# A nanobody at the surface of a CAP domain

The target is a CAP domain-containing protein, possibly a single domain of it.

Target sequence: MNEERADHGEGQLSFDTELRDVARDHSADMAERDYFAHDDPEGNDFSDRYADAGYRCSVNGYTGGENLAQTWYDRPVETDSGTVEHDTERELADGLVDQWMNSPGHRDNLLGSQWENEGIGVYVTDDGKVYATQNFC

Starting nanobody: QVQLVESGGGLVQAGGSLRLSCAASGSSISDSGVGWYRQAPGKQRELVAAIATANIRLYADSVKGRFTLSRDNAKNTVYLQMNSLKPEDTAVYYCNVEASGNYWGQGTQVTVSS

Co-folded model of the target and the binder:
Amino acid sequence: MNEERADHGEGQLSFDTELRDVARDHSADMAERDYFAHDDPEGNDFSDRYADAGYRCSVNGYTGGENLAQTWYDRPVETDSGTVEHDTERELADGLVDQWMNSPGHRDNLLGSQWENEGIGVYVTDDGKVYATQNFC
Amino acid sequence: QVQLVESGGGLVQAGGSLRLSCAASGSSISDSGVGWYRQAPGKQRELVAAIATANIRLYADSVKGRFTLSRDNAKNTVYLQMNSLKPEDTAVYYCNVEASGNYWGQGTQVTVSS
């Protein structure tokens, strides 16, 4: 992720293990309850999840940000640029960043000059389906 | 609340083609995970094909090269093009959407005669 920010003239983000834990919990919840959305079924968004974790985020007038993605691990998938298979954590991470960079709204979050910290949380189901959440502060 | 309507099923001879549609209403599915599942009598429901974010598509091994998923966001609809159909493709086909919740259609019957 920081390689992509550097390529576009943005500063580096610090990896934040608290944000990762928040992101991982949301990814796990989406998988467990079979939904895919920023808001959970009770209507809680990333800021509610930050508060529940005791994480305070106030950065350059923002209270945080969130990107979501789905893919598969250890399974061949078809993309607009061909068939790929993510067989390692590194390949999976690269694929997720590529997804977000190819989506204007997600790309804007990823490249935001307002952020200082980020965390990525991934949950992989037994059948290889991946839910991923990226949180920013 | 998302409501799903499957259509396009029917009876077809082996080697033939069908196109299934899953039309959604209530909210947009453009950023949602959508899957086609099938269930034959006496068998477990199985994933046939799925489309995730960024147009990432997964196919069951049994249908690779024969079935093609596509999404038409303007019509809020996902299509499953089924070519070179075989008798073992006979099943009820269900559309599934992951969005604010988990939503299923009522199913459409596909019967492939030999």

Numbering runs sequentially along each chain, without an antibody scheme. All structures and effects on binding here come from computation, not experiment.

The starting binder sits on the target through CDR2 and CDR3. Binder A50, A52, I56 and L58 gather around target W72, while binder N55, R57 and Y59 meet the acidic target loop carrying E78 and D80. In CDR3, binder E98 reaches target Q70, K129 and Y131, and binder A99 pairs backbones with target F36.

Each design is made from the best one so far, the parent sequence, and compared with it. Substitutions are always in the binder.

## CDR2 and CDR3 along the target's loops and helix

A54R/A99G is a large predicted regression from the parent sequence. The arginine extends CDR2's contact from target Q99 to target N102 and S103. However, the glycine loses the backbone hydrogen bond to target F36, and binder N55 leaves target D80. Added flexibility may loosen CDR3, but either substitution could be responsible.

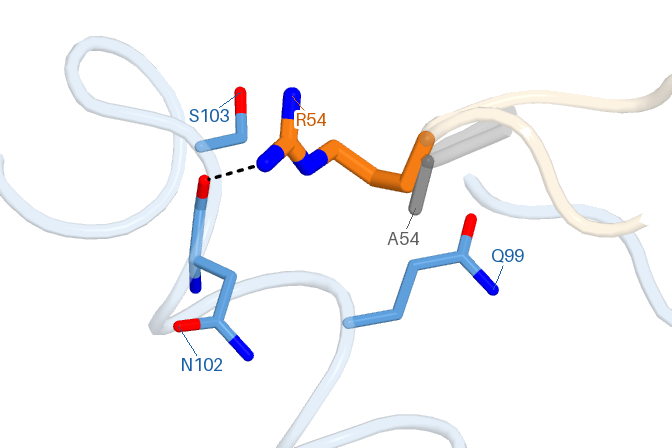
A54R beside target Q99, N102 and S103, with the old side chain gray, the new one orange and target residues blue. Here and below, any dashes link polar atoms that lie close in one sampled model; the description keeps to bonds found in a majority of the models.

G101N leaves the binder's predicted potency about the same. The CDR3 glycine only grazes target D34 and Y35, and asparagine merely adds a glancing contact with target P41.

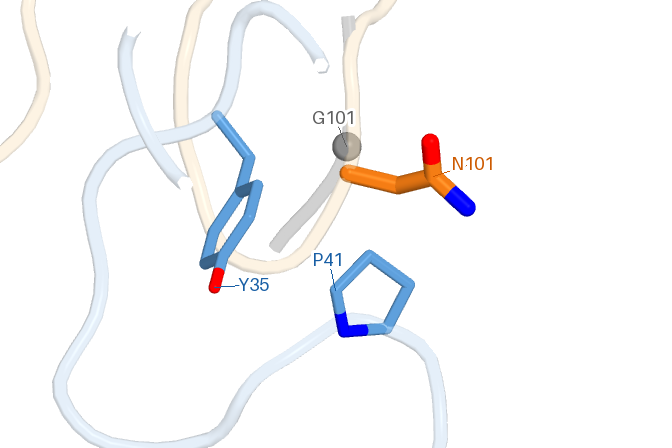
G101N with target Y35 and P41.

The T53S/R57I variant is predicted to bind less tightly than the parent sequence. Serine drops threonine's hydrogen bond to target Q99. Isoleucine keeps the backbone pairing with target E78, but cannot reproduce arginine's salt bridge to target D80 or its hydrogen bond to the target T79 backbone. Both substitutions remove polar contacts, so both may contribute.

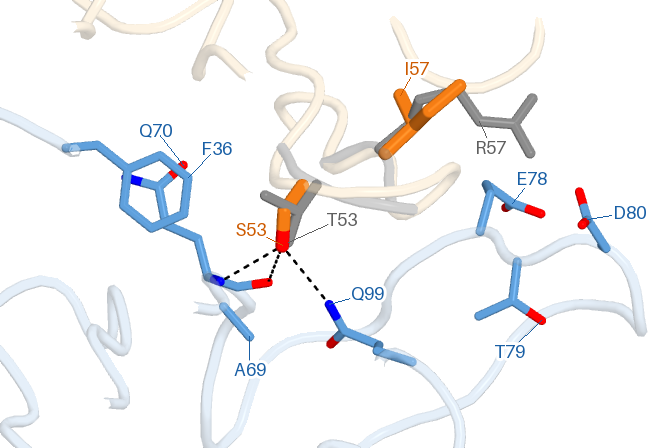
T53S/R57I with target F36, Q70, E78, T79, D80 and Q99.

I56T/R57W is predicted to be highly detrimental to binding. In the parent sequence, the isoleucine nestles among target W72, V77 and T79, and the arginine neutralizes target D80. The variant cannot be placed reliably, so its contacts are unknown, though it plausibly suffers from both a smaller hydrophobic surface and a missing charge.

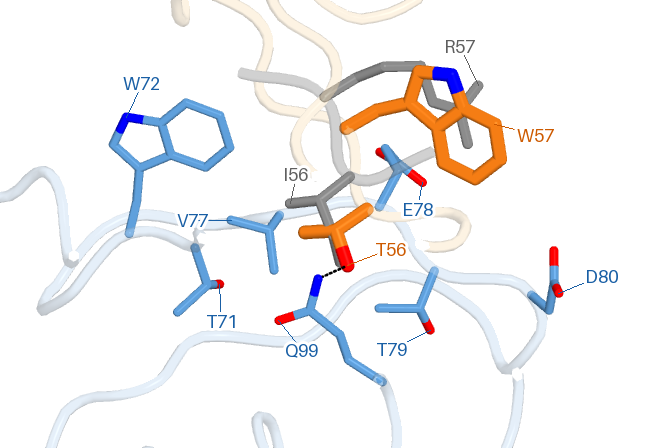
I56T/R57W with target W72, V77, E78, T79 and D80.

With T53S alone, predicted binding deteriorates. Serine still touches target F36 and bonds to the target Q70 backbone, but the hydrogen bond to target Q99 again disappears. Threonine's methyl group may help orient the hydroxyl. This substitution could therefore account for the decline with T53S/R57I.

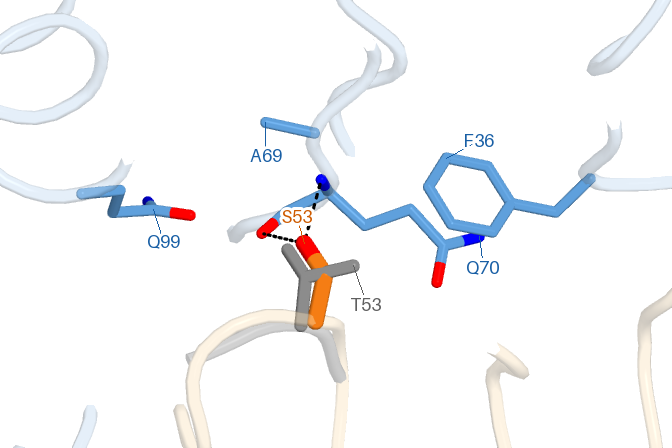
T53S with target F36, Q70 and Q99.

## The target's strands and their surroundings

E98S is a predicted step down from the parent sequence. Serine removes a like-charge approach to target D34, but gives up the salt bridge with target K129 and the hydrogen bonds to target Q70 and Y131. It only brushes target D34, Y35 and F36. The glutamate's polar network apparently outweighs the nearby repulsion.

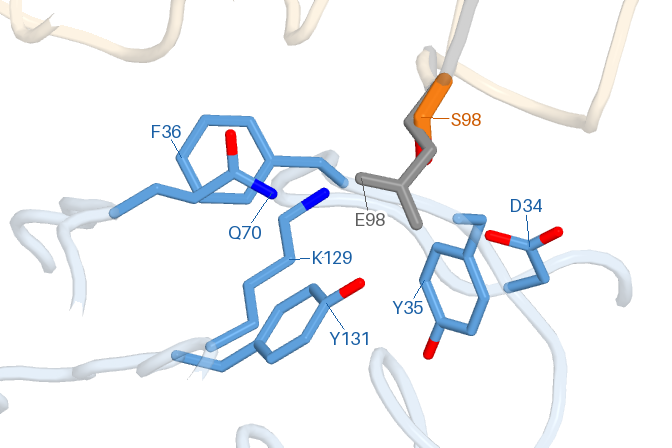
E98S with target D34, Y35, F36, Q70, K129 and Y131.

A54M makes the binder neither more nor less potent in the prediction. Methionine retains alanine's contact with target Q99 and reaches target S103 as well. The helix seems to have room for a longer side chain without rewarding it.

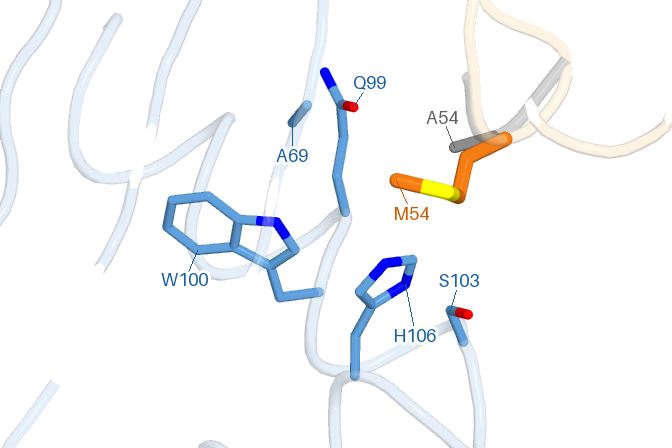
A54M with target Q99, S103 and H106.

The G33T/A50N variant is predicted to bind more tightly and becomes the parent sequence. In CDR1, glycine scarcely reaches target Q70, whereas threonine hydrogen-bonds to it and rests against target W72. Asparagine keeps the contact that alanine makes with W72.

CDR2 also shifts toward the helix. Binder T53 trades its contacts with target F36 and Q70 for a backbone hydrogen bond to target Q99, and binder A54 meets target N102. Threonine's mix of hydroxyl and methyl suits a glutamine beside an aromatic ring, although this pair does not isolate its effect.

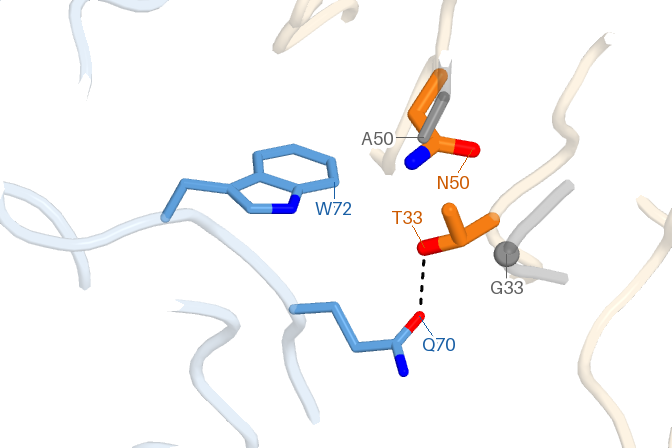
G33T/A50N with target Q70 and W72.

## The rim of the interface

N55R is predicted to harm binding severely. Arginine replaces asparagine's hydrogen bond and close fit against target D80 with a salt bridge, while binder N102 loses its bond to the target D34 backbone. Binder R57 already pairs with D80, so another long, positive side chain may crowd the site.

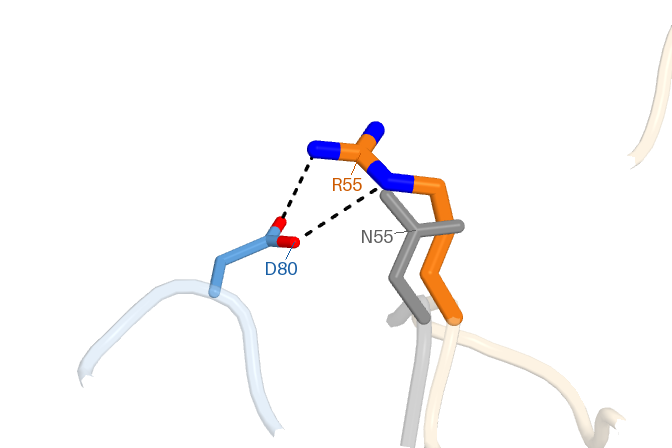
N55R with target D80.

With D31G, predicted binding holds steady. The CDR1 aspartate only skims target F36, S103 and H106, and glycine still skims F36, so there seems to be little to lose.

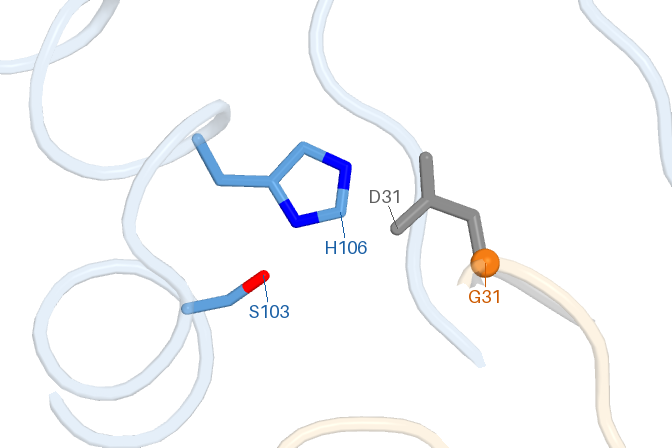
D31G with target S103 and H106.

N50A/A54G brings no appreciable predicted change from the parent sequence. The restored alanine touches target W72 as asparagine does. Glycine exchanges side-chain contact with target Q99 and N102 for a backbone hydrogen bond to the latter. This hints that binder T33 matters more than N50, though A54G could mask a loss.

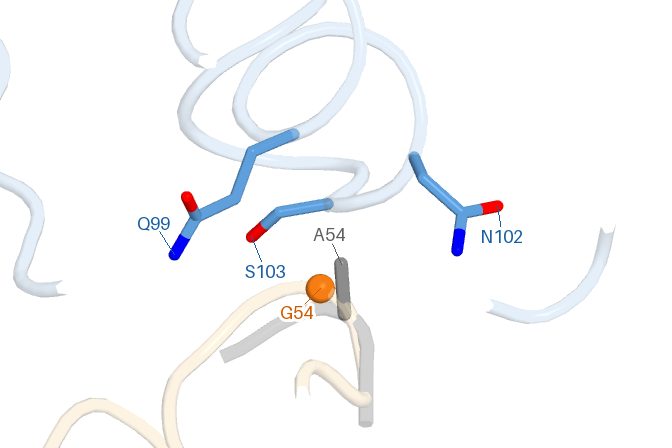
A54G with target Q99, N102 and S103.

G101W/N102H leaves predicted potency essentially unchanged. Tryptophan finds no lasting contact where glycine grazes target D34 and Y35. Histidine loses asparagine's bond to the D34 backbone, but still hydrogen-bonds to that residue and lies against it, which may be an even exchange.

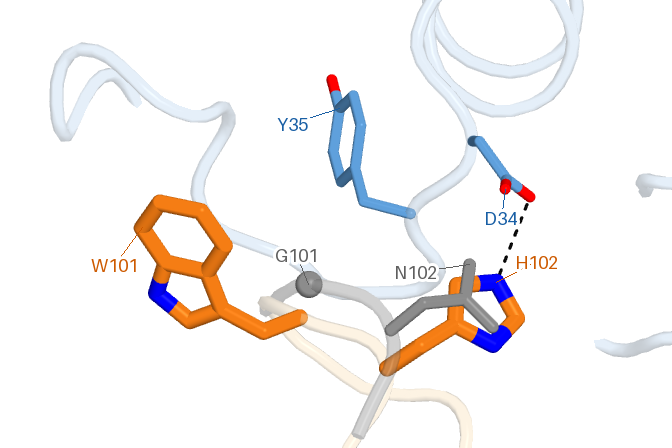
G101W/N102H with target D34 and Y35.

## Around target W72 and the acidic loop

The I56L/E98I variant is predicted to bind far less tightly than the parent sequence. Leucine keeps target V77 and T79 and gains T71, but loses target W72 and Q99. The new CDR3 isoleucine still touches target Y35 and F36, yet cannot make glutamate's polar bonds to target Q70, K129 and Y131. That loss echoes E98S, and the different branching of leucine may add to it.

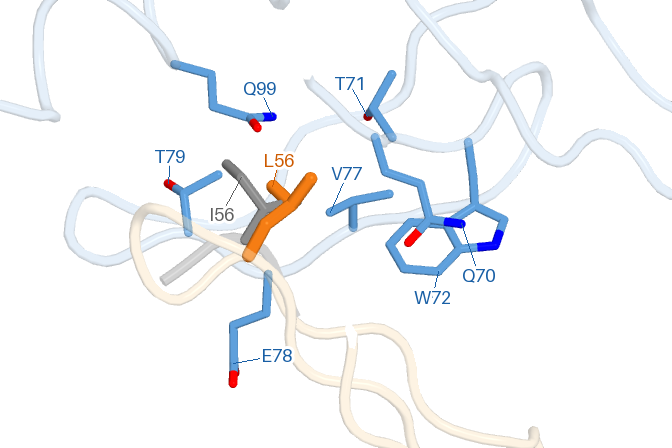
I56L with target T71, W72, V77, T79 and Q99.

T33S/R57I is expected to be strongly detrimental to binding. Serine keeps the hydrogen bond to target Q70 and adds one to target K129, but lacks threonine's methyl and loses target W72. Isoleucine again keeps only the backbone pairing with target E78, forfeiting target T79 and D80. Binder A52 also leaves W72, and the damage cannot be assigned to either substitution alone.

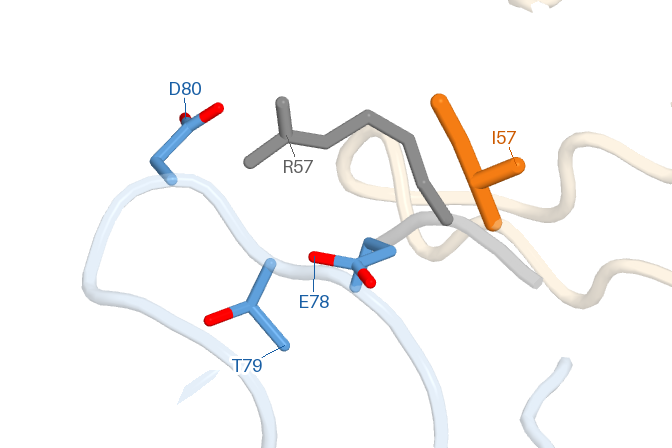
R57I with target E78, T79 and D80.

With L58A, predicted binding deteriorates sharply. Leucine lies against target W72 and R75, and with alanine the complex cannot be modelled with confidence. This single substitution suggests that hydrophobic bulk here helps seat CDR2.

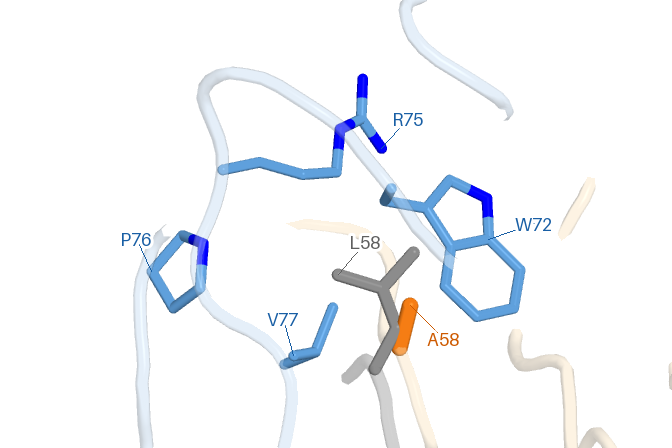
L58A with target W72, R75, P76 and V77.

## CDR3 and the flanks of CDR2

G101R is a predicted improvement and becomes the parent sequence. The contacts do not explain it: glycine grazes target D34 and Y35, arginine holds no persistent contact, and binder E98 even loses target F36 and its hydrogen bond to target Y131. Long-range attraction to the acidic target is one possibility, consistent with the lack of gain in the designs carrying uncharged asparagine or tryptophan here.

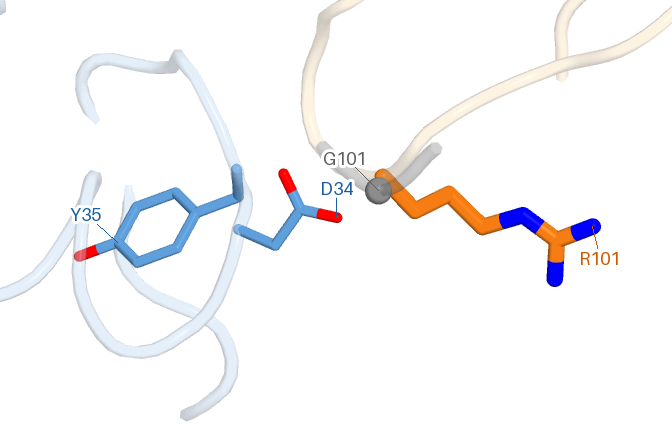
G101R with target D34 and Y35.

N50W/A54Q renders the binder less potent in the prediction. Tryptophan spreads beyond target W72 to Q70 and K129. Glutamine hydrogen-bonds to target Q99 and H106, but loses alanine's contact with target N102. Meanwhile binder A52 leaves W72 and binder T53 loses its hydrogen bonds to Q99, so the larger side chains may displace existing contacts.

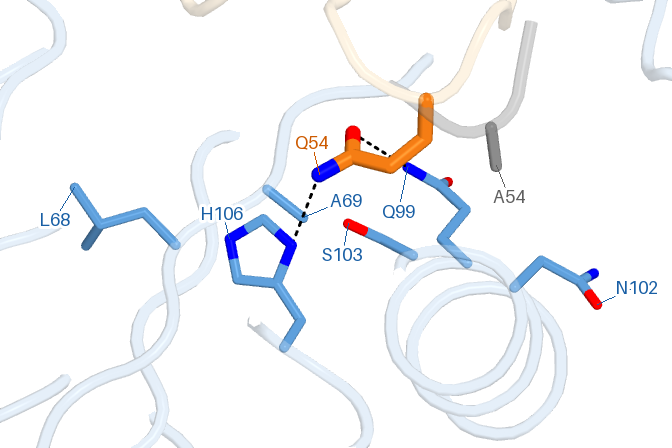
N50W/A54Q with target Q99, N102, S103 and H106.

The A99F variant is predicted to bind less tightly than the parent sequence. Like alanine, phenylalanine pairs its backbone with target F36, and the ring gains no contact. The contacts leave the decline unexplained, though the bulk may strain CDR3.

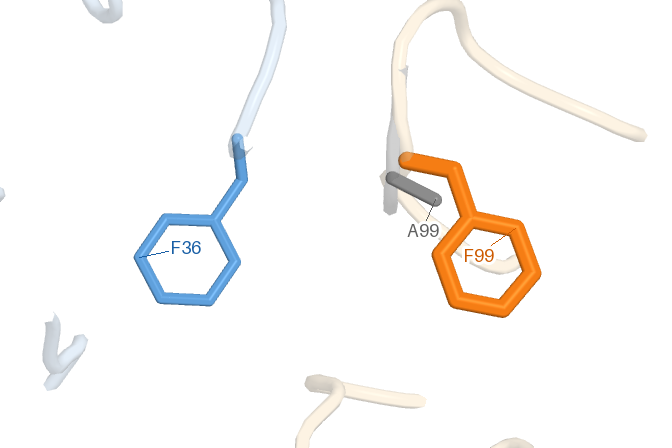
A99F with target F36.

## What the target wants from a binder

The best design carries G33T/A50N/G101R. It is predicted to bind far better than the starting nanobody, with a confidently modelled interface.

Final sequence: QVQLVESGGGLVQAGGSLRLSCAASGSSISDSTVGWYRQAPGKQRELVANIATANIRLYADSVKGRFTLSRDNAKNTVYLQMNSLKPEDTAVYYCNVEASRNYWGQGTQVTVSS

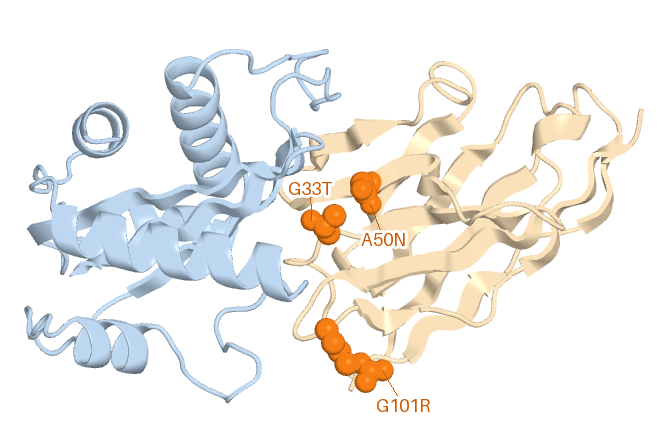
The final complex, with the target pale blue, the binder pale orange and side chains that differ from the start as orange spheres.

The predictions favor hydrophobic cover for target W72 and its neighbors. Binder L58 has the most direct support, while I56 is changed only alongside other substitutions. At the acidic loop, they favor the compact amide of binder N55 beside the positive charge of R57, though R57 too is never changed alone.

The favored polar anchors are binder T53 against target Q99, binder E98 against target Q70 and K129, and probably binder T33 against Q70. A small side chain suits binder position 99, whose backbone meets target F36. Binder positions 31, 54 and 102 accept some variation, and arginine is preferred at 101 for uncertain reasons.

The predictions argue against shrinking binder T53 or L58, removing the charge of E98, or placing arginine at 55 or phenylalanine at 99. Extra bulk at binder positions 50 and 54 together also fares poorly, as new contacts appear to come at the expense of existing ones.